Interviewer: The target is the regulatory protein RecX from a Bacillota bacterium: MSDCQLKKAREIAYRMLAGKARTEKQVRDRLQQKGIAPEAAEAVIRELLELGYVDDRKFAREYIAWRLEGKPLGPCRMRAALLAAGVERKVADEELAAVFTSGVEDEQADRCLSRLLTGKGRDGRKLLKSLLNRGFSMPAAKRALSRLGIAWQDGDE

The starting design is a 90-residue minibinder: DILEELIEYILDNLEDFEDDEEYVYEDDGDEFFIEIEKDDDDDEYYATVYTPIPDDDGDVVLQYIYIKIDIKDDGDNYIVDYTIDYIKLN

Backbone model:
Amino acid sequence: MSDCQLKKAREIAYRMLAGKARTEKQVRDRLQQKGIAPEAAEAVIRELLELGYVDDRKFAREYIAWRLEGKPLGPCRMRAALLAAGVERKVADEELAAVFTSGVEDEQADRCLSRLLTGKGRDGRKLLKSLLNRGFSMPAAKRALSRLGIAWQDGDE
Amino acid sequence: DILEELIEYILDNLEDFEDDEEYVYEDDGDEFFIEIEKDDDDDEYYATVYTPIPDDDGDVVLQYIYIKIDIKDDGDNYIVDYTIDYIKLN
């Protein structure tokens, strides 16, 4: 493992982290994509973990907070995004459970439905699909539609 | 091929995408969610496309397409690599 490889790996990793929080997997994958040898990549990742500059639980917490303040998503979709980023399922589940307490999913579904109505009209079947696509549970999506009096079923299935 | 359509859409709109934004491509009633990041130093883009796919058991599976785009020849050409992954929500 050369000092040149190690220096390049550090430059890439620190530039990634200067922009926003990253998971361990995201850093590892980018270093591989940039042609960094595995030994250099793992050495830099170990350093970042020891310094606390990479922290998958913190990433999960920040991601969930960011989604709750931005465009609404359901918890199932947030979990998938965290898993795709490389966060362990146990960590993702714990951080989501801490946030999605009683009523939170319904509040987010209402926010999401409000935004969808400005762009998609009032076709209840399409709205239900859009809420499910955004990770809301079937019961939460149906409750949100019911609260606005939007029929999501026309008698056929 | 929907993958070809997604790649063309992304390439046609590369400079219009912003970091921290999620875009929706609709095809035949299906929604494809797109996030893109530009690597400032290397004329590269990294796109993540995902779409929910219901399976036969009623669970939801997310299809993820990870796309790397390298800009070549002063913006006249692109090299595109991608991988596909599936994540079960339950």
């Amino acid at each position: 493992m050369s000092d040149c490889q190690l220096k390049k790996a550090r430059e890439i990793a620190y530039r990634m982290l200067a922009g926003k929080a990253r998971t361990e997997k995201q850093v590892r994958d980018r270093l591989q994509q940039k042609g960094i040898a595995p030994e250099a990549a793992e050495a830099v990742i170990r350093e970042l973990l020891e310094l606390g500059y990479v922290d998958d639980r913190k990433f999960a917490r920040e991601y969930i907070a960011w989604r709750l303040e931005g465009k609404p998503l359901g918890p199932c979709r947030m979990r998938a995004a965290l898993l795709a980023a490389g966060v362990e399922r146990k960590v993702a589940d714990e951080e989501l459970a801490a946030v999605f307490t009683s009523g939170v999913e319904d509040e987010q579904a209402d926010r999401c439905l409000s935004r969808l109505l400005t762009g998609k009209g009032r076709d209840g079947r399409k709205l239900l699909k859009s809420l499910l696509n955004r990770g809301f549970s079937m019961p939460a999506a149906k409750r949100a539609l019911s609260r606005l009096g939007i029929a999501w079923q026309d008698g056929d299935e | 091929d929907i993958l070809e359509e997604l790649i063309e859409y992304i390439l046609d709109n590369l400079e219009d995408f912003e970091d921290d934004e999620e875009y929706v491509y609709e095809d035949d009633g299906d929604e494809f969610f797109i996030e893109i990041e530009k690597d400032d130093d290397d004329d590269e883009y990294y796109a993540t496309v995902y779409t929910p796919i219901p399976d036969d058991d009623g669970d939801v599976v997310l299809q993820y397409i990870y796309i790397k785009i390298d800009i070549k020849d002063d913006g006249d050409n692109y090299i595109v690599d991608y991988t596909i992954d599936y994540i079960k929500l339950n």

What is the site like?

Designer: It is mostly helical and rich in arginine and lysine, with a nonpolar patch around target Ala80, Leu83 and Ala84. The acidic binder meets it with strands and loops. All structures and binding effects discussed here are computed predictions, not measurements.

Interviewer: Each candidate is compared with the best design so far, the template. If we make Leu89Val in the binder, do we lose affinity?

Designer: No, we are predicted to gain it, and this candidate becomes the template. Leu89, in a loop, rests against target Cys76 and Ala80 and has a backbone hydrogen bond to Arg79. Valine keeps that packing and extends it to Arg79, while the hydrogen bond moves to target Arg89. The shorter, branched side chain may sit more snugly against the helix.

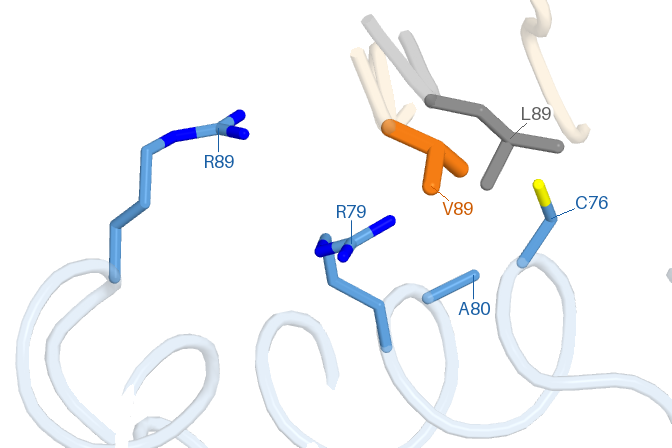
Leu89Val beside target Cys76, Arg79, Ala80 and Arg89, with the old side chain gray, the new one orange and target residues blue. In every panel, a dashed line is a polar contact in that particular model; the text follows the consensus of the predictions, so the two can differ.

Interviewer: With Leu62Phe, does the binder become less sticky toward the target?

Designer: No, it is predicted to become stickier, so the mutation is kept. On the fourth strand, both leucine and phenylalanine lie against target Arg77 and Ala80. The partners are unchanged, but a broad, flat ring plausibly covers the arginine side chain and the small alanine better.

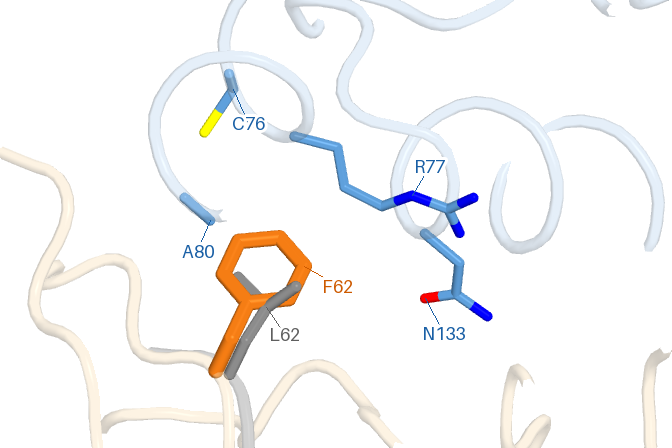
Leu62Phe with target Cys76, Arg77, Ala80 and Asn133.

Interviewer: If Tyr50Phe and Lys68Tyr are made together, does the binder lose grip?

Designer: No, its modelled grip tightens, and both join the template. Tyr50, on the third strand, leans on target Arg77 and hydrogen-bonds to it; phenylalanine lacks the hydroxyl and keeps only the packing. On the fourth strand, Lys68 hydrogen-bonds to the backbone of target Gln33, whereas tyrosine lies against that residue. Binder Ile87 also gains contact with target Ala80. Packing may be worth more here than the lost hydrogen bonds, but neither mutation can be credited alone.

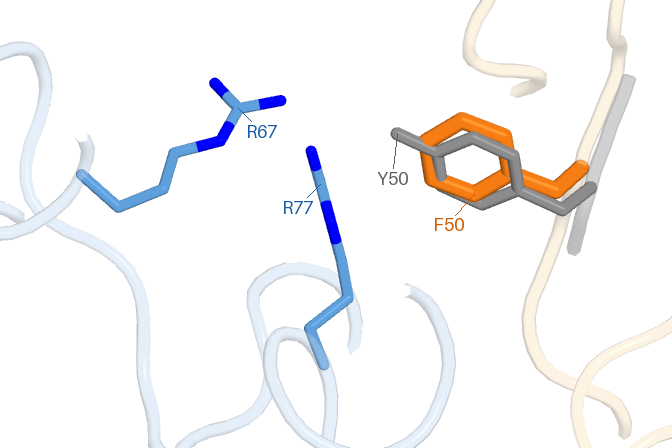
Tyr50Phe with target Arg67 and Arg77.

Interviewer: Comment on whether Asp81Thr favours or disfavours binding.

Designer: It does neither in the prediction, and the template stands. This fifth-strand position has no lasting contact with the target as aspartate or threonine, which probably explains why removing the charge matters little.

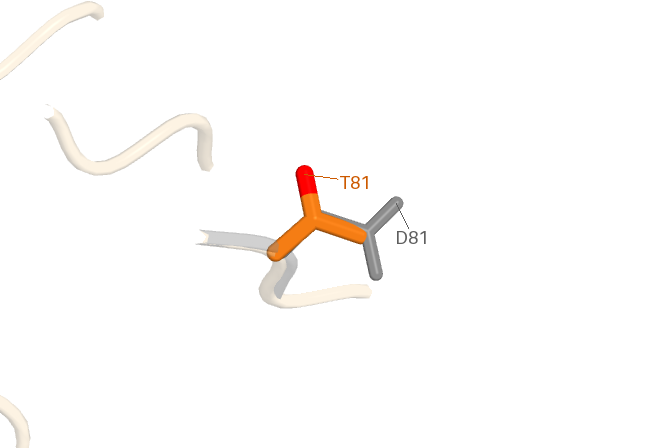
Asp81Thr, with no target residue close enough to be drawn.

Interviewer: In what direction, if any, do Asp41Asn and Pro52Asn together move binding?

Designer: Predicted binding stays about where it is, so neither is kept. Loop residue Asp41 lies against target Arg15 and forms a salt bridge with it, which asparagine replaces with a hydrogen bond. On the third strand, Asn52 retains proline's contact with target Asn133 and adds a hydrogen bond to the backbone of target Leu132. The effects could cancel, or both could be negligible.

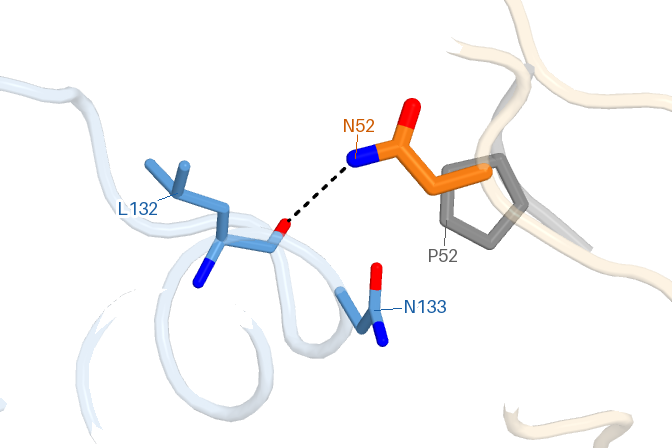
Pro52Asn with target Leu132 and Asn133.

Interviewer: If we make Lys88Leu, do we lose affinity?

Designer: No, computed affinity is about the same, and the template keeps lysine. Either residue at this fifth-strand position has a backbone hydrogen bond to target Arg89. A contact through the main chain presumably depends little on the side chain.

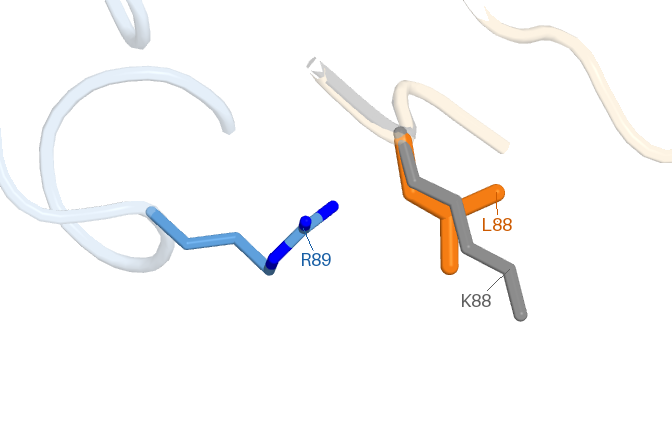
Lys88Leu with target Arg89.

Interviewer: Does Glu44Thr make the binder less sticky?

Designer: No, it is predicted to be about equally sticky, and the template is unchanged. Glu44, on the third strand, forms a salt bridge with target Lys34, while threonine has no stable partner. Elsewhere, binder Asp20 gains contact with target Trp66, and binder Tyr46 hydrogen-bonds to target Gln33. Those gains, or the other binder acids around Lys34, may cover the loss.

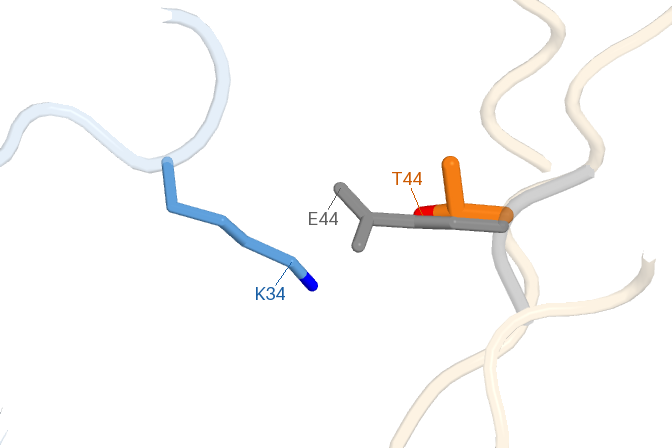
Glu44Thr with target Lys34.

Interviewer: Would an Asn90Gln candidate lose grip on the target?

Designer: No, its expected grip is much the same, and it is set aside. Asn90, the binder's last residue, makes no persistent contact, and the longer glutamine only grazes target Arg89. That seems too little to matter.

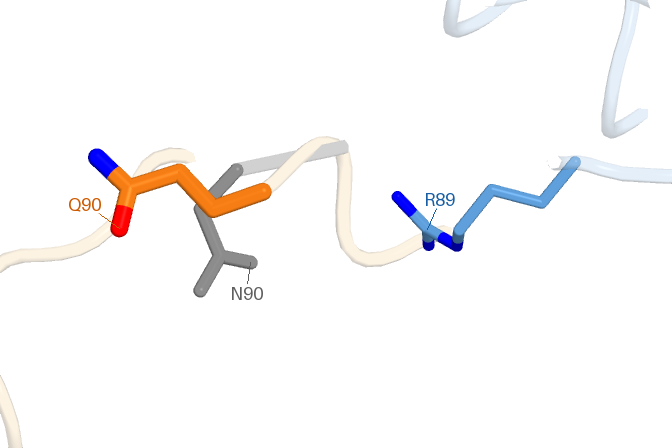
Asn90Gln with target Arg89.

Interviewer: Does Glu21Arg favour or disfavour binding?

Designer: Neither, by prediction, so glutamate stays. Reversing a charge near a basic target sounds costly, and this loop residue does pair with target Lys71 in the starting design. In the current template, however, it only brushes Lys71, and arginine finds no lasting partner. There is apparently little to lose.

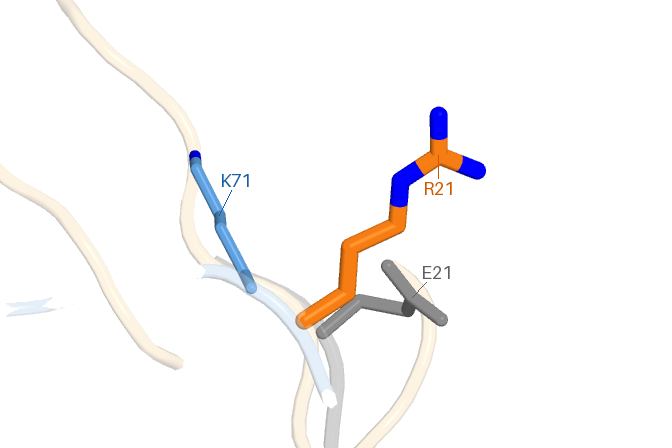
Glu21Arg with target Lys71.

Interviewer: Which way, if any, does Asp39Tyr move binding?

Designer: Computed binding stays put, as does the template. This loop aspartate forms a salt bridge with target Lys34; tyrosine instead rests on target Met16 and Arg30 and hydrogen-bonds to Arg22. Binder Glu37 switches its salt bridge from target Arg30 to Lys20, and binder Asp40 takes over from Asp41 at target Arg15. Binder Asp42 loses target Lys34, while binder Asp20 gains target Trp66. It looks like a roughly even trade.

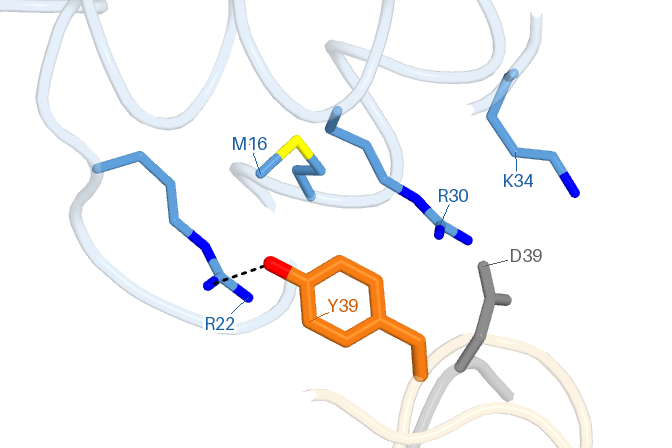
Asp39Tyr with target Met16, Arg22, Arg30 and Lys34.

Interviewer: If we make Tyr46Ala, do we lose affinity?

Designer: No, predicted affinity holds, though the mutation is not adopted. Alanine removes a third-strand ring that lies against target Arg30 and Gln33, and makes no stable contact itself. Salt bridges from binder Asp20, Glu37 and Asp39 to target Lys20, Arg30 and Lys34, respectively, also go. Meanwhile, binder Phe50 gains packing with target Ala80 and Ala81, and binder Asp20 with target Trp66. That may compensate, but the contacts do not fully explain the tolerance.

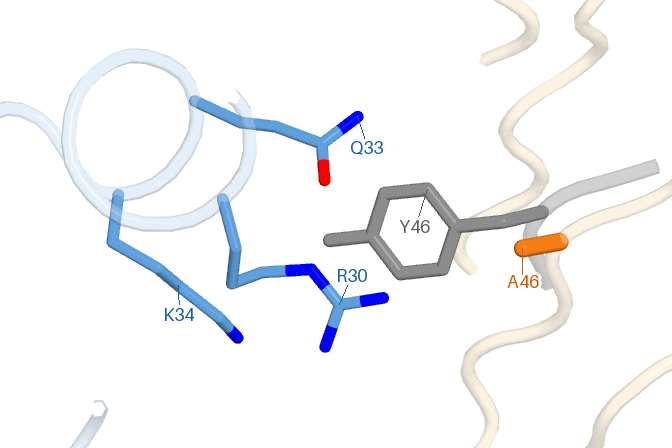
Tyr46Ala with target Arg30, Gln33 and Lys34.

Interviewer: With Glu31Asp, does the binder become less sticky?

Designer: Yes, it is predicted to be less sticky, so the template keeps glutamate. From the second strand, Glu31 forms salt bridges with target Lys120 and Arg134 and a hydrogen bond with Asn133. Aspartate pairs with target Lys129 instead, and the binder shifts on the target. Binder Glu26 moves from target Lys120 to Arg77, which binder Glu22 loses. Binder Asp20 swaps target Lys20 for Arg22, and binder Asp28 gains a backbone hydrogen bond to target Lys120. Aspartate has the same charge but is one methylene shorter, so reach is the likely issue.

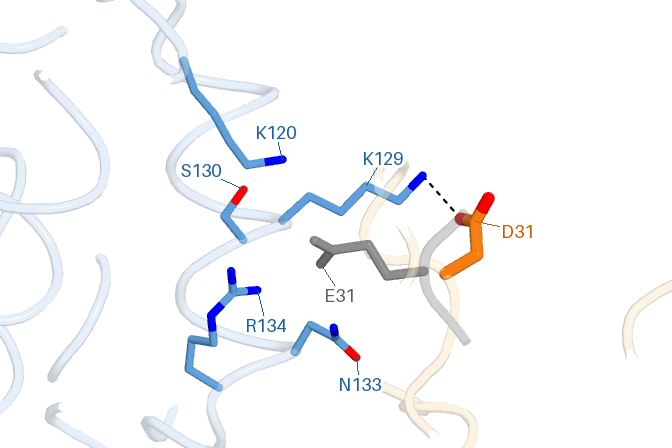
Glu31Asp with target Lys120, Lys129, Ser130, Asn133 and Arg134.

Interviewer: Would Asp30Tyr loosen the binder's grip?

Designer: No, the modelled grip stays about the same, and the template stands. Asp30, also on the second strand, has a salt bridge to target Lys129, and tyrosine makes no lasting contact in its place. That ion pair appears dispensable, perhaps because water competes well for both charges.

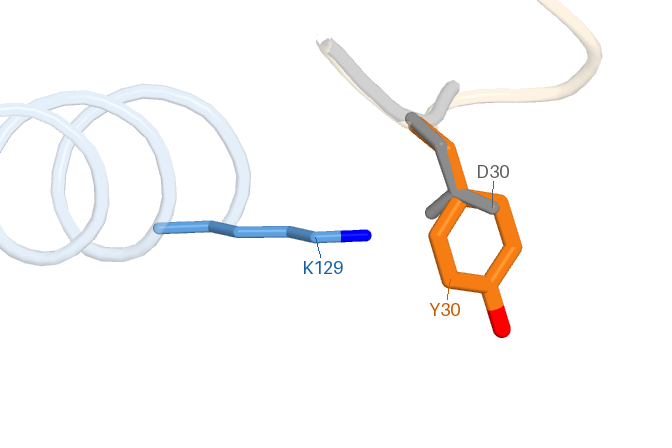
Asp30Tyr with target Lys129.

Interviewer: Comment on whether Val89Leu, restoring the starting residue, favours or disfavours binding.

Designer: It is predicted to disfavour binding, so valine stays. In this template, Val89 sits against target Arg79 and Ala80. Leucine keeps both and adds target Cys76, plus backbone hydrogen bonds to target Arg79 and Arg89, yet binder Phe62 loses contact with target Arg77. The extra bulk may disturb packing nearby. Both comparisons at this position prefer valine, even though leucine here has more local contacts.

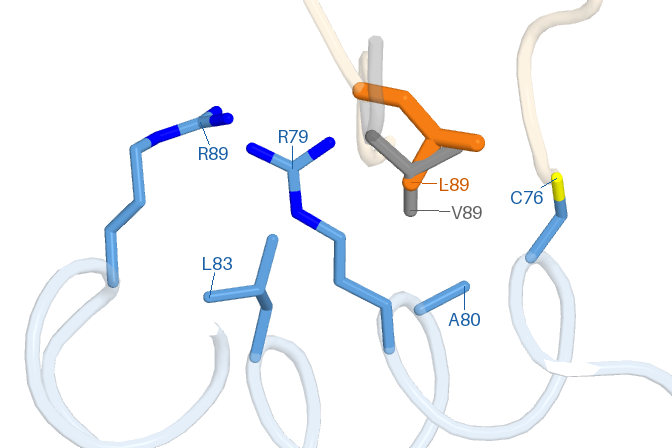
Val89Leu with target Cys76, Arg79, Ala80, Leu83 and Arg89.

Interviewer: In what direction, if any, does Gly29Pro move binding?

Designer: No direction; predicted binding stays level, and glycine remains. This loop glycine has a backbone hydrogen bond to target Lys129, whereas the more rigid proline only skims that residue. The bond seems to contribute little.

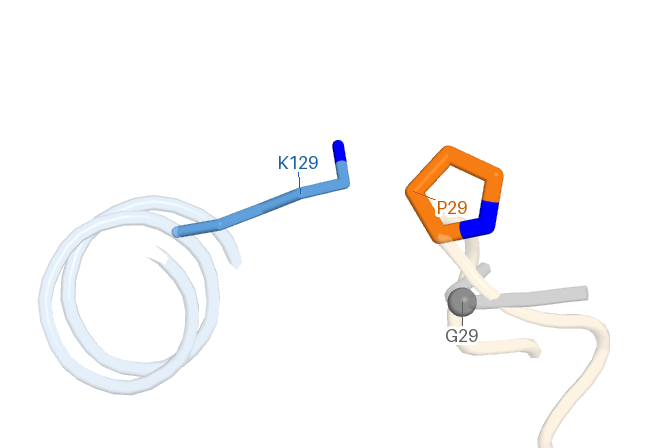
Gly29Pro with target Lys129.

Interviewer: Which design is best overall?

Designer: The template carrying Tyr50Phe, Leu62Phe, Lys68Tyr and Leu89Val. It is predicted to bind far better than the starting design, and its interface is modelled with confidence. Its sequence is: DILEELIEYILDNLEDFEDDEEYVYEDDGDEFFIEIEKDDDDDEYYATVFTPIPDDDGDVVFQYIYIYIDIKDDGDNYIVDYTIDYIKVN

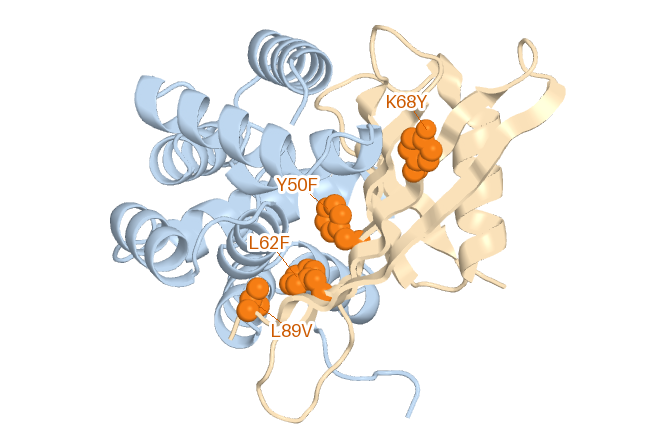
The whole final complex, with the target pale blue, the binder pale orange and the side chains that differ from the start as orange spheres.

Interviewer: What does this target want from a binder?

Designer: The predictions favour well-fitted nonpolar side chains along the target helix from Arg77 to Ala84. On the binder, that means phenylalanine at 62 and compact valine at 89, each preferred to leucine. Phe50 against target Arg77 and Tyr68 against target Gln33 are supported only as a pair. Binder Phe33, Tyr64 and Ile87 also pack at the interface, although no candidate tests them.

They also favour glutamate at binder position 31, long enough to reach target Lys120, Asn133 and Arg134. Other acids complement the basic surface, but those at binder positions 30, 39 and 44 can each be replaced with little predicted effect. The changes to avoid are shortening Glu31 to aspartate and enlarging Val89 to leucine. Little gain is expected from mutations like those at 21, 81, 88 and 90, where the side chains hardly engage the target.